Side-chain replacements in an antibody Fv modelled against adenylate kinase

The target is adenylate kinase: MRLILLGPPGAGKGTQAGLLTKKHGIPQLSTGDMLRAAVAQQSEIGKRAKAVMDAGQLVSDEIVNQIVSERIDAPDCANGFILDGYPRTVPQAQALSQMLSGKGLKLDAVIELKVDENALVKRMESRVAETIAKGAQVRSDDNPEAFRKRLVEYREKTAPLSSYYAGTGELRIINGMAPVEEVTAEIERILVPA

The starting Fv, with each chain numbered sequentially, is: VH: QVQLVQSGAEVKKPGASVKVSCKASGYNITNSSYHWVRQAPGQGLEWIGKIFPLNNPTHFNQKFEDRATLTVDRSTSTVYMELSSLRSEDTAVYYCAKSDYRAFGYWGQGTTVTVSS VL: DIQMTQSPSSLSASVGDRVTITCRTSGNIGYDLAWYQQKPGKAPKLLIYNANYLADAVPSRFSGSGSGTDYTLTISSLQPEDFATYYCQHSRRFPLTFGGGTKVEIK

A model of the two together, with the target as the first chain:
Amino acid sequence: MRLILLGPPGAGKGTQAGLLTKKHGIPQLSTGDMLRAAVAQQSEIGKRAKAVMDAGQLVSDEIVNQIVSERIDAPDCANGFILDGYPRTVPQAQALSQMLSGKGLKLDAVIELKVDENALVKRMESRVAETIAKGAQVRSDDNPEAFRKRLVEYREKTAPLSSYYAGTGELRIINGMAPVEEVTAEIERILVPA
Amino acid sequence: QVQLVQSGAEVKKPGASVKVSCKASGYNITNSSYHWVRQAPGQGLEWIGKIFPLNNPTHFNQKFEDRATLTVDRSTSTVYMELSSLRSEDTAVYYCAKSDYRAFGYWGQGTTVTVSS
Amino acid sequence: DIQMTQSPSSLSASVGDRVTITCRTSGNIGYDLAWYQQKPGKAPKLLIYNANYLADAVPSRFSGSGSGTDYTLTISSLQPEDFATYYCQHSRRFPLTFGGGTKVEIK
Repeated sequence: MRLILLGPPGAGKGTQAGLLTKKHGIPQLSTGDMLRAAVAQQSEIGKRAKAVMDAGQLVSDEIVNQIVSERIDAPDCANGFILDGYPRTVPQAQALSQMLSGKGLKLDAVIELKVDENALVKRMESRVAETIAKGAQVRSDDNPEAFRKRLVEYREKTAPLSSYYAGTGELRIINGMAPVEEVTAEIERILVPA
Repeated sequence: QVQLVQSGAEVKKPGASVKVSCKASGYNITNSSYHWVRQAPGQGLEWIGKIFPLNNPTHFNQKFEDRATLTVDRSTSTVYMELSSLRSEDTAVYYCAKSDYRAFGYWGQGTTVTVSS
Repeated sequence: DIQMTQSPSSLSASVGDRVTITCRTSGNIGYDLAWYQQKPGKAPKLLIYNANYLADAVPSRFSGSGSGTDYTLTISSLQPEDFATYYCQHSRRFPLTFGGGTKVEIK
């Protein structure tokens, strides 16, 4: 089981990743965790990443791609993995495709949790109203306008990636507004061999 | 806007080969799988095979595996299907299609191939 | 190979009728089913993907349902431009296969 989960804030991506990793005994692979692990292990790529980060620079796609490649070779990835935060761009997605093909592997699916953005904003508005009713302060990053802006930014950044995976046939759209159990069941059904 | 434009009609004799082109525009050819489907006169649709132009893996219907070849020219954004050892039963309209969401959202106009002695 | 059995093979209907076409598969294909419309001399046109998602610019009178092995295309109120042949197709595994088609004719 080799997956990418896509979804905006509030779509339940983290919940689904947690359920799937536990059920299938596969790791969730975040770029931050993979970078930290490579640095801690002092692998050759980890040393290169550390040097770049210590210089206050962003880690290149070349370094990130190699860290991902080494990570998925680990024994705990033998039954699969869930990628989180990678790929973020079409070039990274193409690099991942070539990386997996070179290992005799492929993605089983790219799951996009589709949401009703207006419904998510309304849920945020209701939570803000409850916070105010309890006499608590609304944090600057928890207001409906900030949340809507994050949704728009997510969609704009992700649209090219979703379009790419739609074209490869790997993208599967799932109703992210459905109950957690229904979303999990639909993901499992997509992955069942015919 | 995505367009798939196929080469013109072909008339061939049994035993010959045919190569049909499918030029893609309005989309990066490396971002999609491309499929070939045929339809004999008065018949249904039959899948031939697919190619993914990024690294050129192919899959074929076993019926065609020994006779069909799919290739791509990235510089011209063109996918090709070649069918060899033609028989009269290969007379059909041949379509190329772009796959999106595991379905064929965009189709070429079709290329009629007639195999007769 | 997964066999796609479409029924009926043809039907006659009047404008405004509700039309139902079924597709049964020999193996579980989950939601990996598409529906196409084809008019004489034309390439097929995608109507439904992922069993129940409406393709772009397809009228809302078209809908798809089902999962597993049993699928339905429904036209809620048949229009004059809907007289065509309809095909189901699975994309679960290779080879991809199509149903035999359902010809919808004017009564």

None of these binders has been made or assayed, so every structure and every effect on binding is a prediction.

1. Light-chain Y31E is disfavored by the calculation. It exchanges an aromatic ring in CDR-L1 for a negative charge, but neither the starting design nor the variant settles reliably on the target, so there are no contacts to explain the result. The starting design remains the template, the best design so far on which each variant is built.

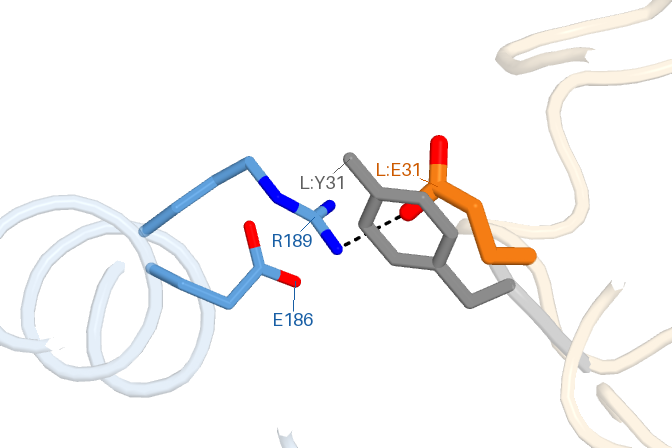
Light-chain Y31E near target E186 and R189, with the old binder laid onto the new pose, the old side chain gray, the new one orange and target residues blue. The close-ups each come from a single predicted structure, whose polar contacts are dashed; the description keeps to bonds found in a majority of the models.

2. Heavy-chain S99T is predicted to be helpful. With serine at this position, at the start of CDR-H3, the Fv has no well-defined placement. With threonine it has one, and T99 rests against target G167 at the end of a helix. Glycine leaves the helix backbone exposed, and the added methyl group plausibly fills the space over it. This variant becomes the template.

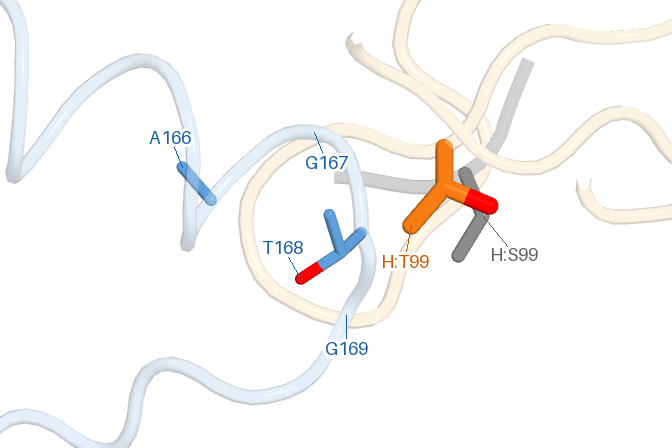
Heavy-chain S99T beside target A166, G167, T168 and G169.

3. The calculation strongly disfavors heavy-chain D100A. The aspartate only grazes target A166, yet with alanine the model can no longer place the Fv with any certainty. So slight a contact does not explain the loss. The carboxylate may instead help hold CDR-H3 in shape, and the template keeps it.

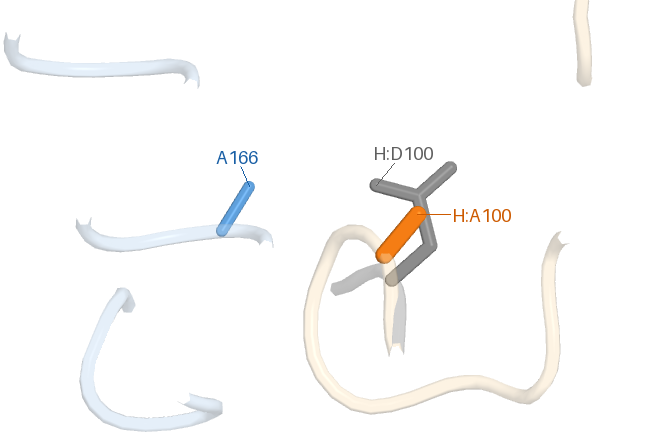
Heavy-chain D100A next to target A166.

4. Heavy-chain P57A, in CDR-H2, is favored by the calculation and is carried forward. Neither proline nor alanine makes a persistent contact with the target, so the benefit is presumably indirect. Removing the proline ring frees the backbone, which might let the loop settle more comfortably.

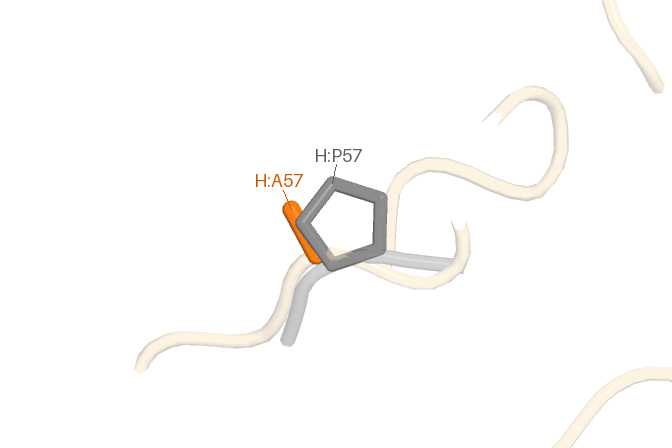
Heavy-chain P57A, with no target residue close enough to be drawn.

5. Heavy-chain Y101D is predicted to be very harmful. In the template, this CDR-H3 tyrosine forms a main-chain hydrogen bond with target A166 and lies against A166, L171 and I173, a nonpolar patch where helix and strand meet. With aspartate, no dependable pose remains. The likely reason is that a short, charged side chain cannot cover this patch and is costly to bury there. Y101 stays.

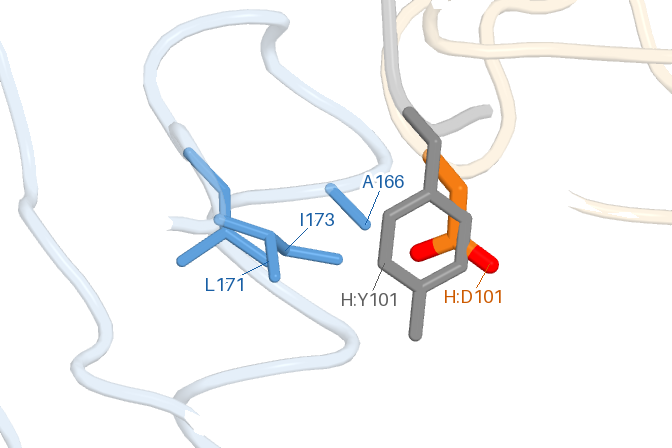
Heavy-chain Y101D, laid onto the earlier design's pose, with target A166, L171 and I173.

6. Heavy-chain S32Y is heavily disfavored by the calculation. The CDR-H1 serine sits close against target G167 and hydrogen bonds to its backbone, whereas the tyrosine variant finds no convincing position on the target. There is probably too little room here for a ring, and a tyrosine hydroxyl would lie too far out to make the serine's bond. The template is unchanged.

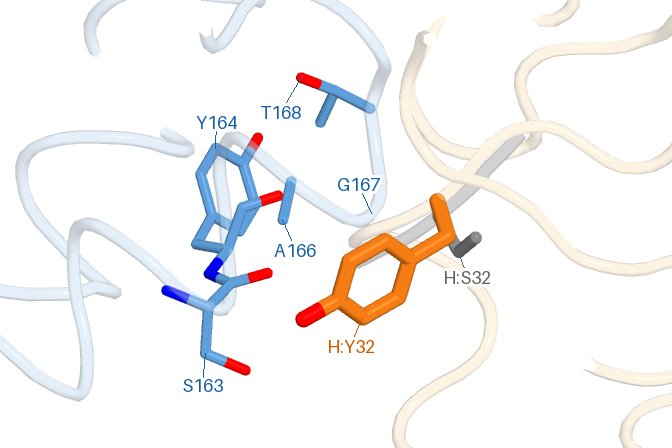
Heavy-chain S32Y, laid onto the earlier design's pose, with target S163, Y164, A166, G167 and T168.

7. Heavy-chain S33Y is predicted to help, and it enters the template. The main-chain hydrogen bond to target G167 survives. The serine's bond to the backbone of target T168 gives way to ring packing against that residue, and heavy-chain Y27 gains a hydrogen bond to the backbone of target S163. Unlike its neighbor, position 33 appears to have room for an aromatic group, which may seat CDR-H1 better along the helix.

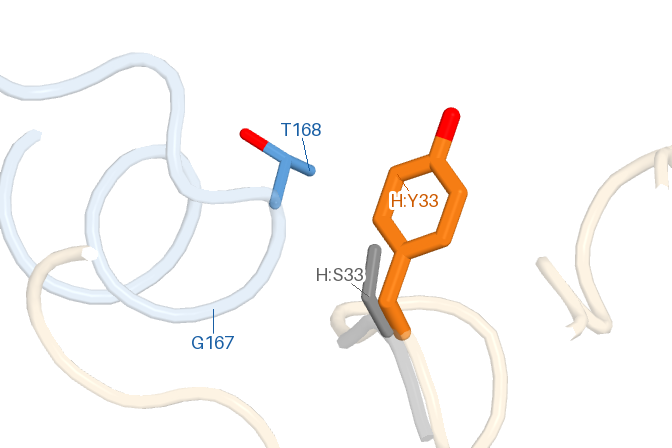
Heavy-chain S33Y beside target G167 and T168.

8. Heavy-chain L54I, T99S and D100N together are predicted to do great harm. In the template, L54 of CDR-H2 leans on target Q94 and Q98, T99 covers target G167, and D100 brushes target A166. The variant has no reliable pose. It alters the leucine's branching, undoes the helpful threonine and removes the aspartate's charge all at once, so the damage cannot be assigned to any one replacement. None is kept.

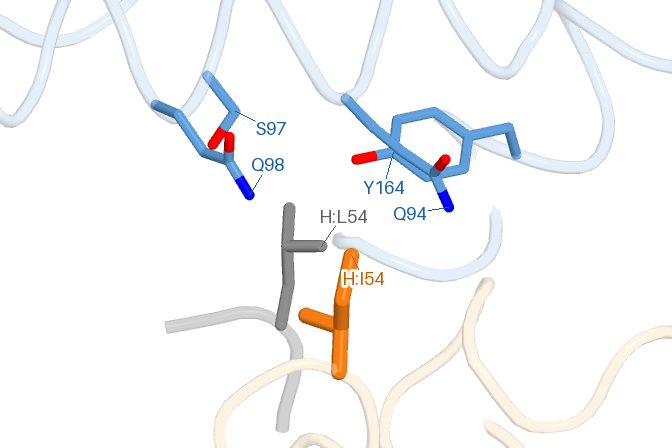
Heavy-chain L54I with target Q94, S97, Q98 and Y164.

9. The calculation also weighs heavily against heavy-chain N31Y, T99S and Y101L in combination. N31 of CDR-H1 hydrogen bonds to target Q94 and rests on target Y164, while T99 and Y101 hold the helix end and the adjoining nonpolar patch. After the replacements, the Fv's placement is again uncertain. Tyrosine may be too bulky at 31 and leucine too small at 101, but the return to serine at 99 could itself account for much of the loss. The template stands.

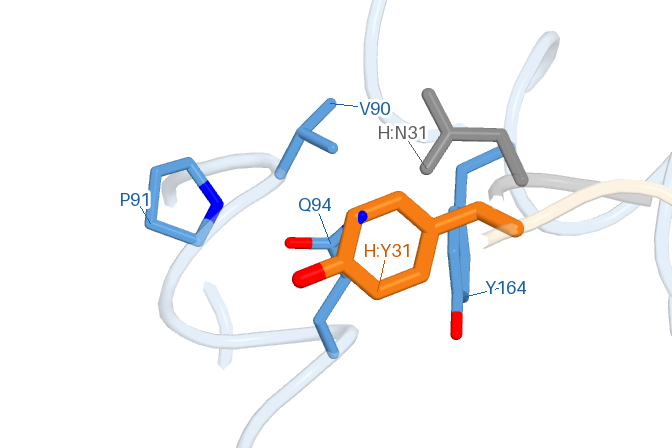
Heavy-chain N31Y, laid onto the earlier design's pose, with target V90, P91, Q94 and Y164.

10. Light-chain Y31E, made on the current template, is predicted to be harmless but no real help. The tyrosine lies against target E186 and hydrogen bonds to it. Glutamate gives up these contacts and brings a like charge near E186. Meanwhile, light-chain Y53 in CDR-L2 gains a hydrogen bond to the backbone of target I173, which may offset the cost. The template retains Y31.

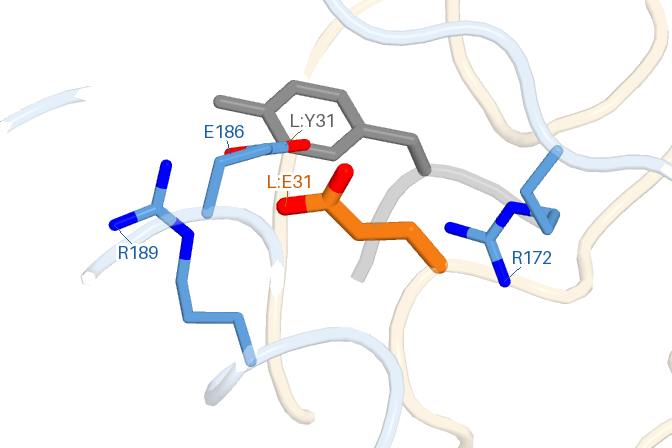
Light-chain Y31E with target R172, E186 and R189.

11. Heavy-chain Y27Q is strongly disfavored by the calculation. The CDR-H1 tyrosine hydrogen bonds to the backbone of target S163. Glutamine still bonds to S163, but heavy-chain S32 loses its bond to the backbone of target G167. This suggests that the ring also braces the loop, a job that a flexible polar side chain does poorly. Y27 is retained.

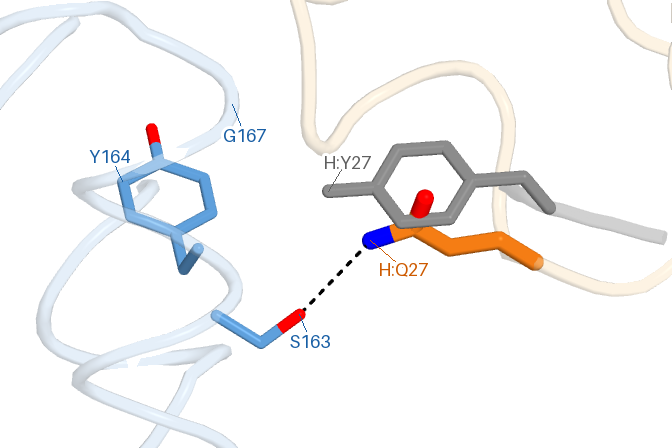
Heavy-chain Y27Q with target S163, Y164 and G167.

12. Heavy-chain F104L with light-chain Y31E and L96Y is favored by the calculation, and all three join the template. Light-chain E31 again trades the tyrosine's contacts with target E186 for a like-charge approach, and light-chain Y53 again gains its bond to target I173. Heavy-chain 104 in CDR-H3 and light-chain 96 in CDR-L3 have no lasting target contact before or after. Since Y31E alone was neutral, the gain probably involves one or both of these, though their effects cannot be separated. Such positions usually lie where the variable domains meet, so they may adjust how the loops are presented.

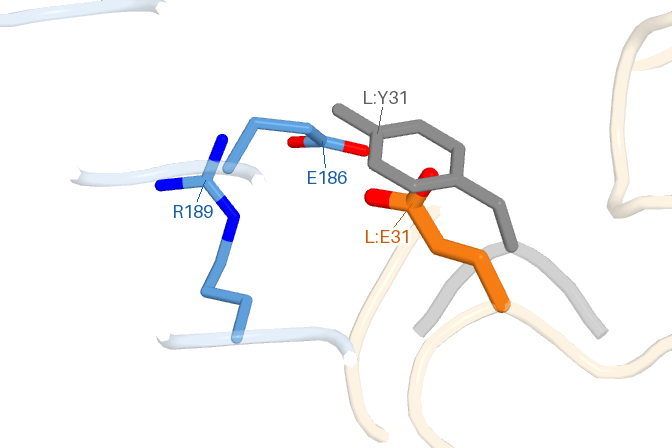
Light-chain Y31E near target E186 and R189.

13. Heavy-chain D100K is predicted to be severely harmful. The aspartate's faint contact with target A166 goes, along with any well-defined pose. Alanine and lysine have now each done badly here, as has asparagine in a combined variant. All remove the negative charge, which suggests that the carboxylate matters in a way the target contacts do not reveal. D100 remains.

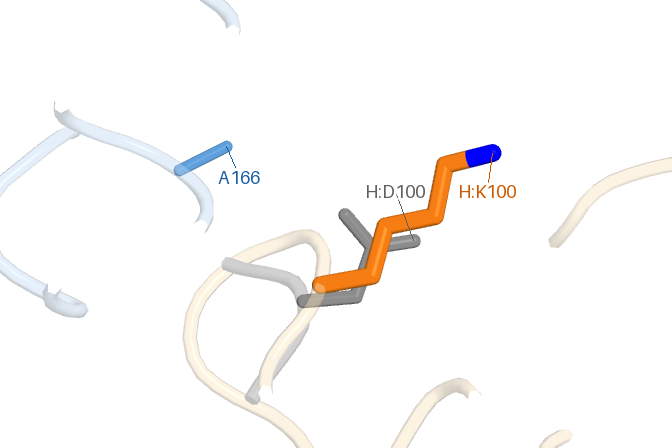
Heavy-chain D100K, laid onto the earlier design's pose, with target A166.

14. Light-chain D32E, in CDR-L1, is disfavored by a wide margin in the calculation. Aspartate forms a salt bridge with target R172, and glutamate keeps that bridge and even adds packing against the arginine. However, light-chain R92 in CDR-L3 loses its hydrogen bond to the backbone of target I190. The extra methylene may push the neighboring groups out of register, so conserving the charge is not enough. The template keeps D32.

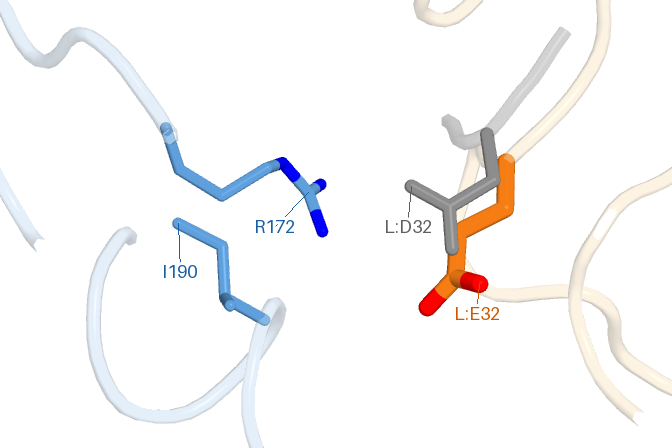
Light-chain D32E with target R172 and I190.

15. Heavy-chain L54I on its own is predicted to be very harmful. Leucine spans target Q94 and Q98, a helical turn apart, while isoleucine touches only Q94. Branching closer to the backbone probably keeps it from lying across both. This replacement could therefore have contributed to the loss in variant 8, and it is not adopted.

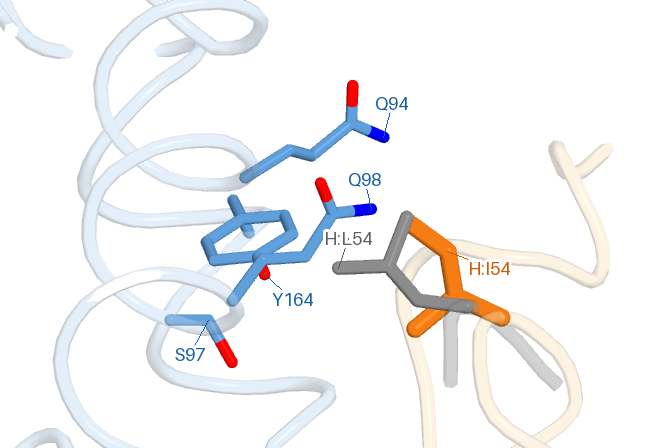
Heavy-chain L54I beside target Q94, S97, Q98 and Y164.

The best design overall is variant 12, carrying heavy-chain S33Y, P57A, S99T and F104L and light-chain Y31E and L96Y. The calculation favors it greatly over the start, although its modelled interface is only moderately certain.

Its sequence is: VH: QVQLVQSGAEVKKPGASVKVSCKASGYNITNSYYHWVRQAPGQGLEWIGKIFPLNNATHFNQKFEDRATLTVDRSTSTVYMELSSLRSEDTAVYYCAKTDYRALGYWGQGTTVTVSS VL: DIQMTQSPSSLSASVGDRVTITCRTSGNIGEDLAWYQQKPGKAPKLLIYNANYLADAVPSRFSGSGSGTDYTLTISSLQPEDFATYYCQHSRRFPYTFGGGTKVEIK

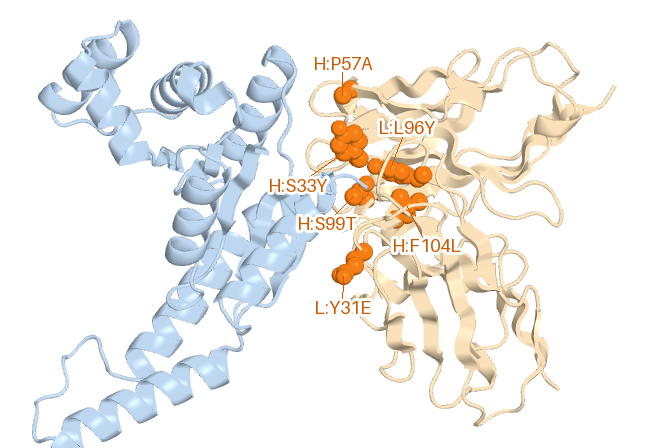
The whole final complex, with the target pale blue, the binder pale orange and the side chains that differ from the start as orange spheres.

The predictions favor a binder that fits closely around the target's helix end at S163 to T168, largely through hydrogen bonds to its backbone. On the heavy chain, that means small polar side chains against target G167, serine at 32 and threonine at 99, with tyrosines at 27 and 33 flanking them. Heavy-chain 101 is best left as a tyrosine covering target A166, L171 and I173. On the neighboring target helix, heavy-chain T30 and N31 hydrogen bond to Q94, and heavy-chain 54 prefers a leucine that also reaches Q98.

The light chain holds the target's strand and C-terminal end. The calculation prefers the short acid D32 opposite target R172, while Y53 and R92 bond to the target backbone at I173 and at I190 and V192, respectively. Those last two positions were never varied. Light-chain 31 accepts tyrosine or glutamate in the later designs, so its contact with target E186 looks dispensable.

The changes to avoid, by these predictions, are bulk at heavy-chain 32, an acid in place of the ring at 101, loss of the ring at 27 and loss of the acid at 100. Even conservative replacements, isoleucine at heavy-chain 54 or glutamate at light-chain 32, are strongly disfavored. Positions away from the target deserve attention too, since the calculation favors alanine at heavy-chain 57 and the combination that includes heavy-chain L104 and light-chain Y96.